Interface variants of a nanobody designed against a krait phospholipase A2

The target was basic phospholipase A2 3, a venom protein of the common krait, Bungarus caeruleus. Its sequence was: NLQQFKNMIQCAGTRTWTAYINYGCYCGKGGSGTPVDKLDRCCYTHDHCYNQADSIPGCNPNIKTYSYTCTQPNITCTRTADACAKFLCDCDRTAAICFASAPYNINNIMISASNSCQ

The binder was a nanobody of 119 residues, with the starting sequence: ELQLVESGGGLVQAGGSLTVSCAASGDVSNILLMGWSRQAPGKERELVAEISFDGIILYADTVKGRFTISRDNAKNTLYLQMNSLKPEDTAMYYCAAVQERDGKLIHHWGQGTQVTVSG

Co-folded model of the target and the binder:
Amino acid sequence: NLQQFKNMIQCAGTRTWTAYINYGCYCGKGGSGTPVDKLDRCCYTHDHCYNQADSIPGCNPNIKTYSYTCTQPNITCTRTADACAKFLCDCDRTAAICFASAPYNINNIMISASNSCQ
Amino acid sequence: ELQLVESGGGLVQAGGSLTVSCAASGDVSNILLMGWSRQAPGKERELVAEISFDGIILYADTVKGRFTISRDNAKNTLYLQMNSLKPEDTAMYYCAAVQERDGKLIHHWGQGTQVTVSG
């Protein structure tokens, strides 16, 4: 769920999750345009990963609780037969690791309304 | 719905000071971030300052040390105190907010307030 994803972000990296809710064209909500940097591509990929969850009945990324552990900075998704839980945990884990490895450029904060995202 | 209305813009001489305000009204619950961006003629919109619900503040390098962002939670109002203004600070200044509602992030923008700095 969304709270679990926020916790994963802080597990894998050093920034609080609020750094990633209004960044680039894709971080914080679905968007448009060409991702502006590596971090924005992480968000683009995560958005598309969640779109794939639509093919799993009742699989709401914001609400569905999965099981995982954090041994900082390592995230481990718990093995499960629940297809939704497995899929969403993998989406969130991949994104959290991607965020932690990506450079953060303050010039890309609050740009979703700009021509760069058209 | 959450509504953002900027005010306080105007004409000011270089070296002067001005405060712009952003009043939040309607559904003001769960605002996670608020901030200011600006757009000068012929330029892309750029960050000025951002403040998170837990008090983390970021400034663009071009305004650091001259501008101060603050938030009055009782009035649901965001402020930008601008000191030592320069002609290059001339722009439309926009308030922005990110709100969480039903597990979704919703981005809001105001209409802008014009700040003009004459040299």

The site combined helical target residues, including L2, K6, W17 and T18, with loop residues such as I21, N22, G28, K29, N62, I109 and M110. The nanobody met this surface with its three complementarity-determining regions (CDRs) and part of its framework. Residues were numbered sequentially along each chain, without an antibody numbering scheme. All structures and outcomes were predicted computationally, not measured by experiment. Each mutant was built on and compared with the best design so far, termed the incumbent.

The first mutant, F53T, replaced a CDR2 phenylalanine that lay against target W17 and T18. It ranked level with the starting design, which remained the incumbent. The threonine only grazed T18, while neighboring binder D54 gained a hydrogen bond to target T16, which may have offset the loss of the ring.

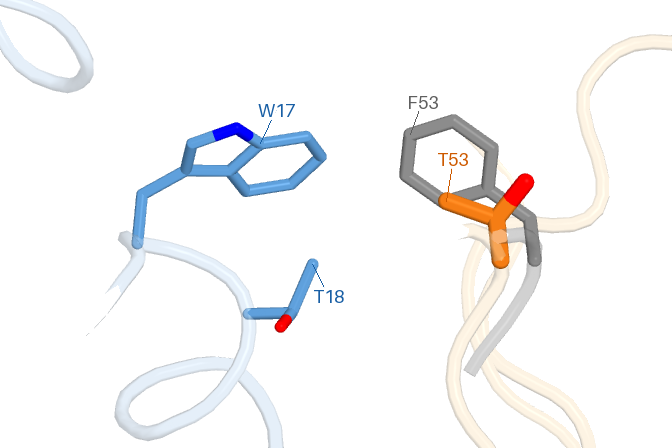
F53T beside target W17 and T18, with the old side chain gray, the new one orange and target residues blue, as in all close-ups. Here and below, any dashes link polar atoms that lie close in one sampled model; the text counts only contacts that most of the models share.

In CDR3, L105F replaced a leucine that rested on target I21 and G28. The mutation was predicted to strengthen binding, and this mutant became the incumbent. The phenylalanine kept those contacts and reached target L2 and W17, while binder H107 gained a hydrogen bond to target N22. Broader coverage of this nonpolar patch was a plausible reason for the gain.

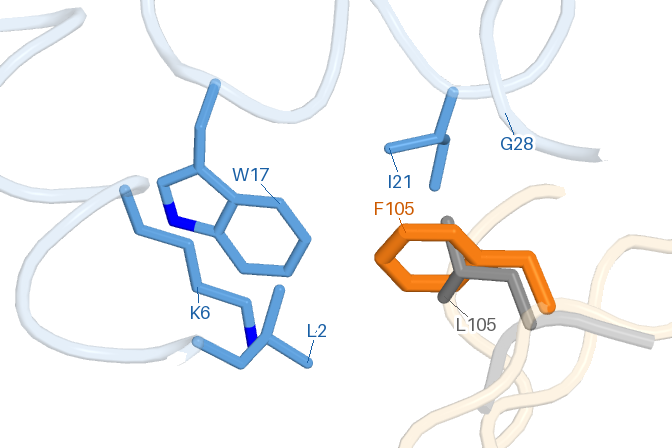
L105F among target L2, K6, W17, I21 and G28.

The next mutant combined L58I, G103Y and the reversion F105L. Binder L58, in CDR2, had skimmed target I109; G103, in CDR3, had made a backbone hydrogen bond to target N62; and F105 had covered the patch just described. The mutant ranked slightly higher, and all three mutations were carried forward. I58 packed against target I106 and I109, Y103 kept the backbone bond and lay on target N62 and I63, and L105 gave up target L2 and W17. The added packing presumably outweighed that loss, although the individual contributions were not separated.

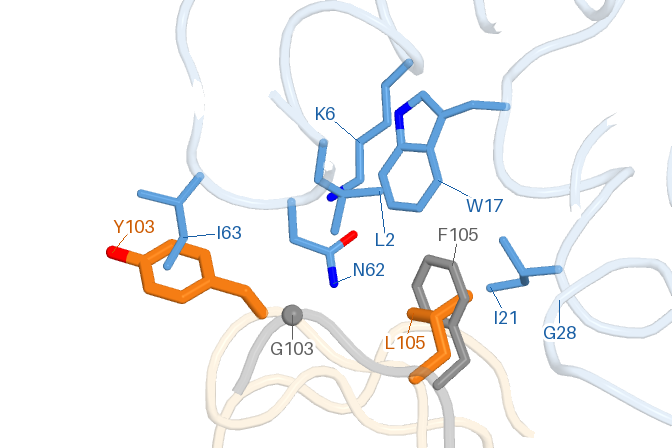
F105L and G103Y with target L2, W17, I21, G28, N62 and I63.

E50Y, I56L and E100F were then introduced together. In CDR2, E50 had touched target M110 and I56 target T16, while E100 of CDR3 had formed a salt bridge with target K6. The mutant ranked far worse. It could not be placed reliably on the target, so its contacts could not be read. Exchanging two acidic side chains for bulky rings may have cost both charge pairing and fit, but no single mutation could be blamed.

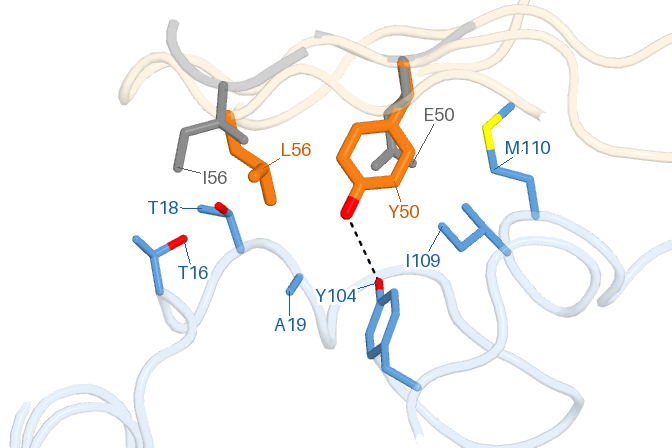
E50Y and I56L near target T16, T18, I109 and M110.

S52N lengthened a CDR2 serine that sat against target T18. The ranking was essentially unchanged, and the incumbent stood. The asparagine made a hydrogen bond to T18, but binder I56 left target T16, and binder Y103 lost its bond to target N62 and its contact with I63. These changes may have cancelled out.

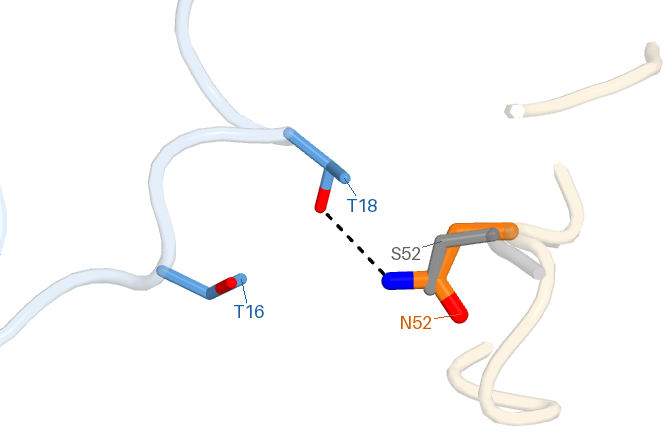
S52N next to target T16 and T18.

Another mutant joined S52H, Y59W and H107S. Binder S52 had contacted target T18, and Y59, also in CDR2, had brushed target I106. H107 of CDR3 had hydrogen-bonded to the backbone of target I21 and leaned on N22 and K29. The modelled interface deteriorated sharply. H52 gained a hydrogen bond to T18 and W59 stayed marginal, but S107 retained only K29, and binder V98 lost target I21. Shortening residue 107 was the likeliest cause, though it was not tested alone, and new contacts from binder L33 and E50 to target N22 evidently did not compensate.

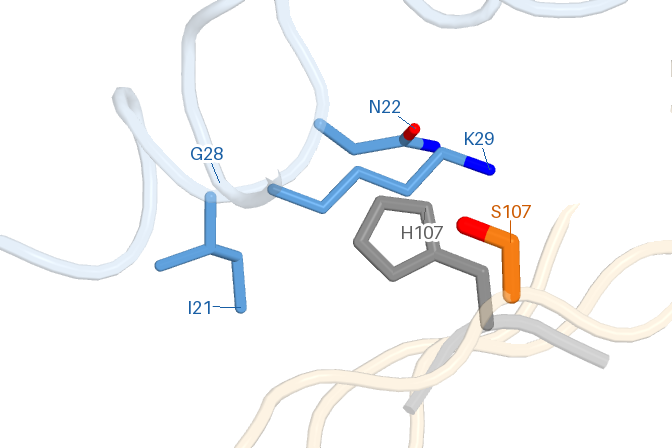
H107S with target I21, N22, G28 and K29.

E50M exchanged the glutamate beside target M110 for an uncharged side chain of similar length. The calculation disfavored it. The methionine settled on target I109 instead, and binder A96 also lost contact with M110. A hydrophobic residue might have seemed suited to this loop, but it apparently disturbed the existing fit around M110.

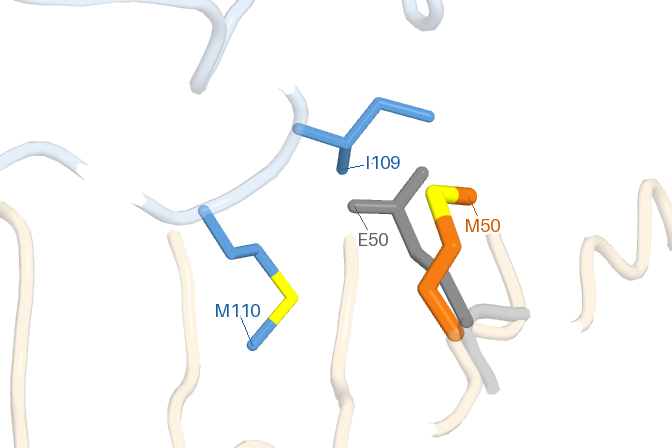
E50M beside target I109 and M110.

Y103G removed the tyrosine that lay on target N62 and I63 and bonded to N62 through the backbone. The mutant ranked about the same, so tyrosine was retained. Glycine made only glancing contact with target L2 and N62, and binder W109 lost target M110. The tyrosine's packing therefore seemed to add little, which pointed indirectly to L58I in the earlier slight gain.

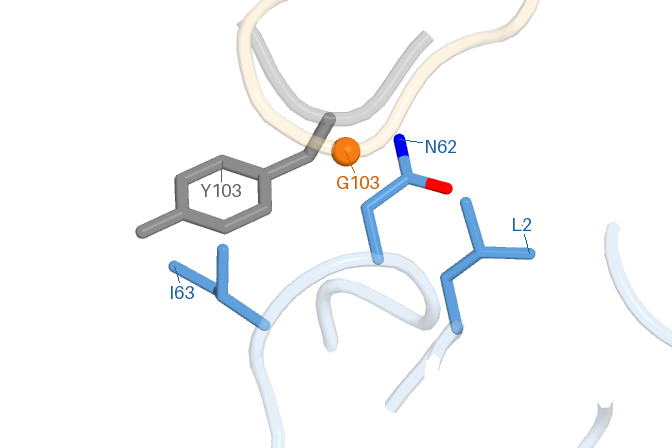
Y103G near target L2, N62 and I63.

I56S put a small polar residue in place of the isoleucine touching target T16. Predicted binding was little altered, and the incumbent was kept. The serine had no persistent target contact, while binder H107 picked up target G28. The contact with T16 thus appeared dispensable.

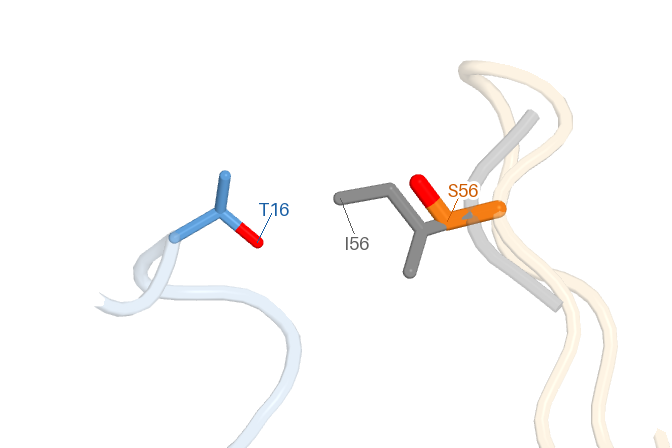
I56S alongside target T16.

In CDR3, V98T replaced a valine that packed against target I21 and N22. The modelled interface improved, and the mutant became the incumbent. The threonine stayed on I21 and formed a hydrogen bond to N22. Binder H107 traded its bond to the I21 backbone for one to N22, and binder Y103 lost its backbone bond to target N62. Threonine has the branched shape of valine with a hydroxyl in place of one methyl group, which probably suited a spot where a nonpolar side chain adjoined an amide.

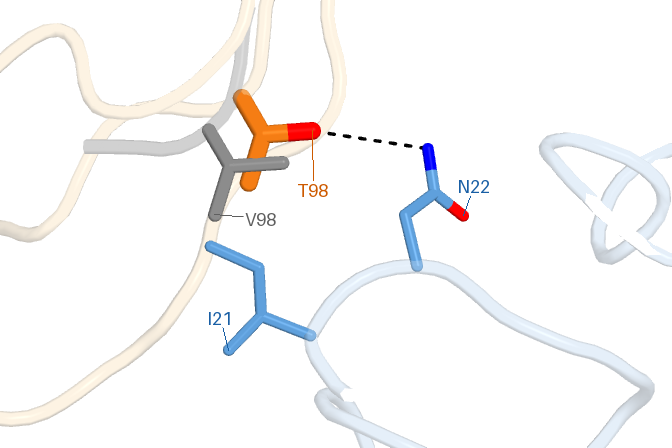
V98T against target I21 and N22.

L105M substituted a more flexible chain for the leucine on target I21 and G28. It ranked alongside the incumbent and was not adopted. Methionine touched the same residues, suggesting that either aliphatic side chain could fill this space.

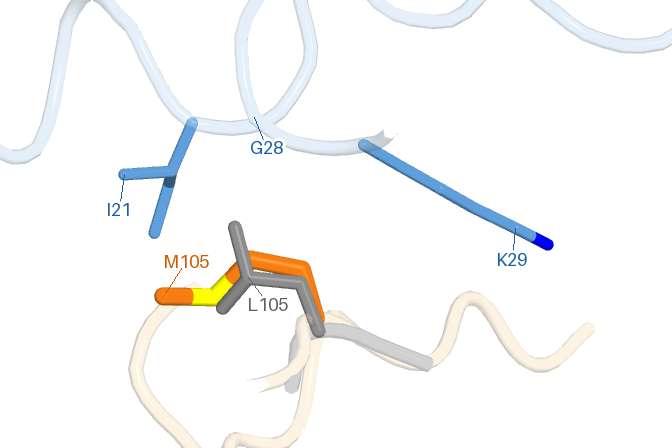
L105M with target I21, G28 and K29.

D54L altered a CDR2 aspartate that had only a faint contact with target T18. The mutation was predicted to weaken binding. The leucine found no stable partner, binder S52 came away from T18, and framework W109 from target M110. The aspartate's own contact did not explain the result; it may have helped to shape the loop.

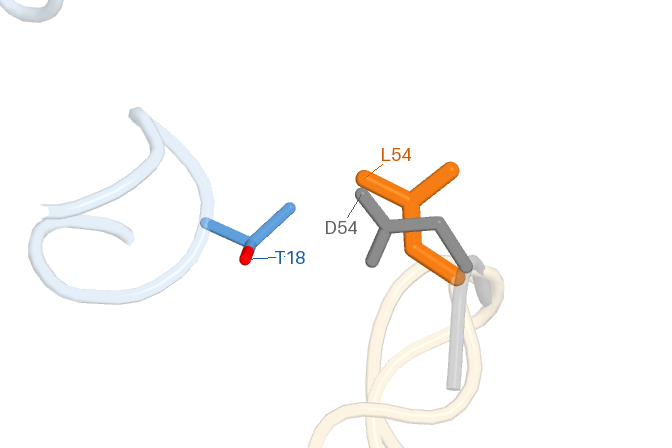
D54L near target T18.

E100Y replaced a glutamate that, in this incumbent, only skirted target L2 and K6. The mutant ranked far lower. The tyrosine packed against L2, and framework E44 gained hydrogen bonding to target N115, but binder S52 and W109 lost target T18 and M110, respectively. These shifts did not readily account for so large a decline. Loss of negative charge near K6, the glutamate's earlier salt-bridge partner, was a possible cause, consistent with the mutant containing E100F.

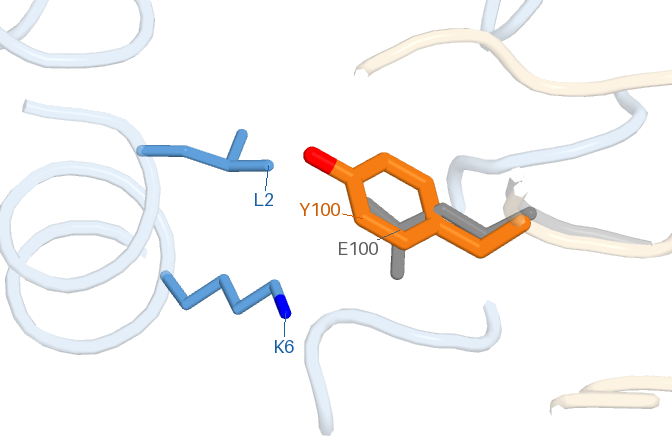
E100Y beside target L2 and K6.

L105Y placed a phenolic ring where leucine had met target I21 and G28. The calculation showed no clear preference, and leucine stayed. The tyrosine added target W17, though not the L2 contact that phenylalanine had made in an earlier background, and binder S52 lost target T18. An aromatic ring here was apparently not sufficient for a gain.

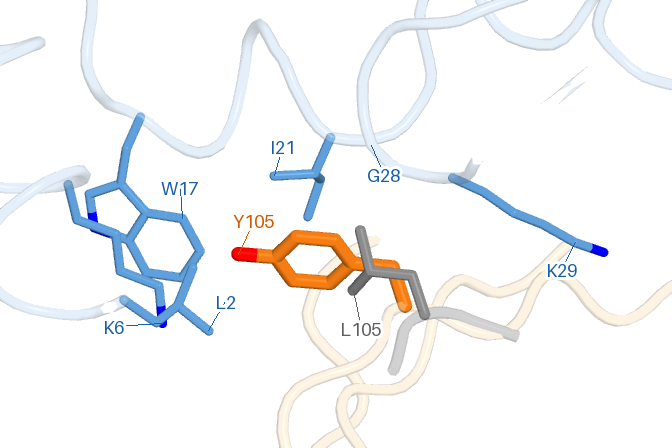
L105Y among target L2, K6, W17, I21, G28 and K29.

E50M was next combined with A96F and Y103N. Binder E50 had rested on target M110, A96 of CDR3 had scarcely reached it, and Y103 had covered target N62 and I63. The combination was strongly disfavored. M50 again moved to target I109, which binder I58 lost; F96 pressed on M110; and N103 kept only N62. E50M had been unfavorable alone, and the large ring at 96 may have added crowding, though its share was not isolated.

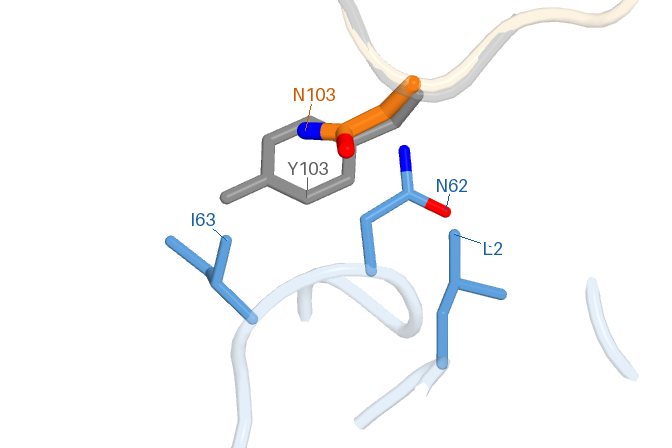
Y103N with target L2, N62 and I63.

T98S, Y103F and H107S changed three CDR3 residues at once. T98 had touched target I21, Y103 had lain on target N62 and I63, and H107 had contacted target N22 and K29; both T98 and H107 had hydrogen-bonded to N22. The mutant ranked far worse. No dependable bound arrangement emerged, leaving the cause uncertain. Trimming both partners of N22 was a reasonable explanation, in keeping with the other mutant containing H107S.

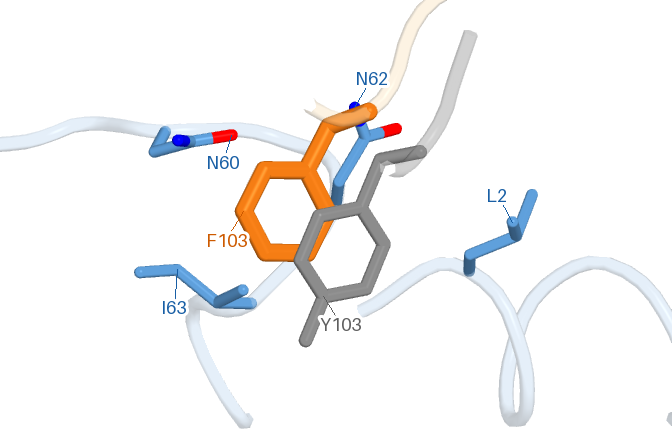
Y103F near target L2, N60, N62 and I63.

The best design overall was the incumbent established by V98T, which also carried L58I and G103Y. It ranked far better than the start, and its interface was predicted with confidence. Its sequence was: ELQLVESGGGLVQAGGSLTVSCAASGDVSNILLMGWSRQAPGKERELVAEISFDGIIIYADTVKGRFTISRDNAKNTLYLQMNSLKPEDTAMYYCAATQERDYKLIHHWGQGTQVTVSG

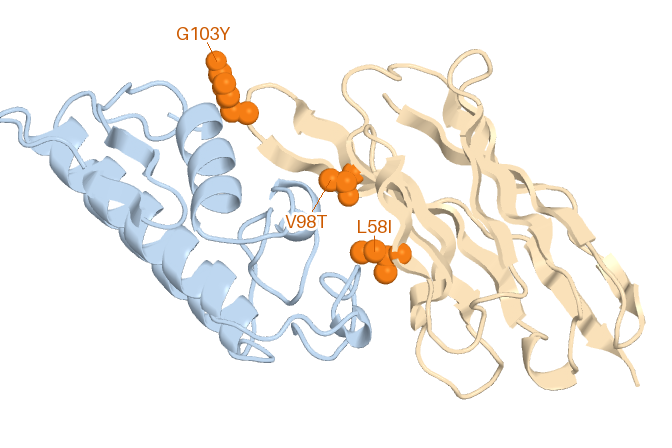
The final complex, with the target pale blue, the binder pale orange and side chains differing from the start as orange spheres.

Taken together, the predictions favored a binder that surrounded target I21 with nonpolar groups and offered hydrogen bonds to the adjacent N22. Binder L32, L33 and L105 supplied the packing, and T98 and H107 the polar partners, with threonine at 98 supported by a single mutation. Position 105 accepted leucine, methionine or tyrosine, and phenylalanine was favored in the starting background. A second patch, at target I106, I109 and M110, was covered by hydrophobic binder L47, I58 and W109, together with E50, where glutamate was preferred to methionine.

Binder positions 52, 53, 56 and 103 each tolerated a substitution, so a visible contact was not necessarily an important one. The calculations argued against replacing the acidic residues at 50, 54 and 100 with hydrophobic or aromatic ones, even where their contacts looked slight. On the less direct evidence of combined mutations, they also disfavored shortening H107 to serine.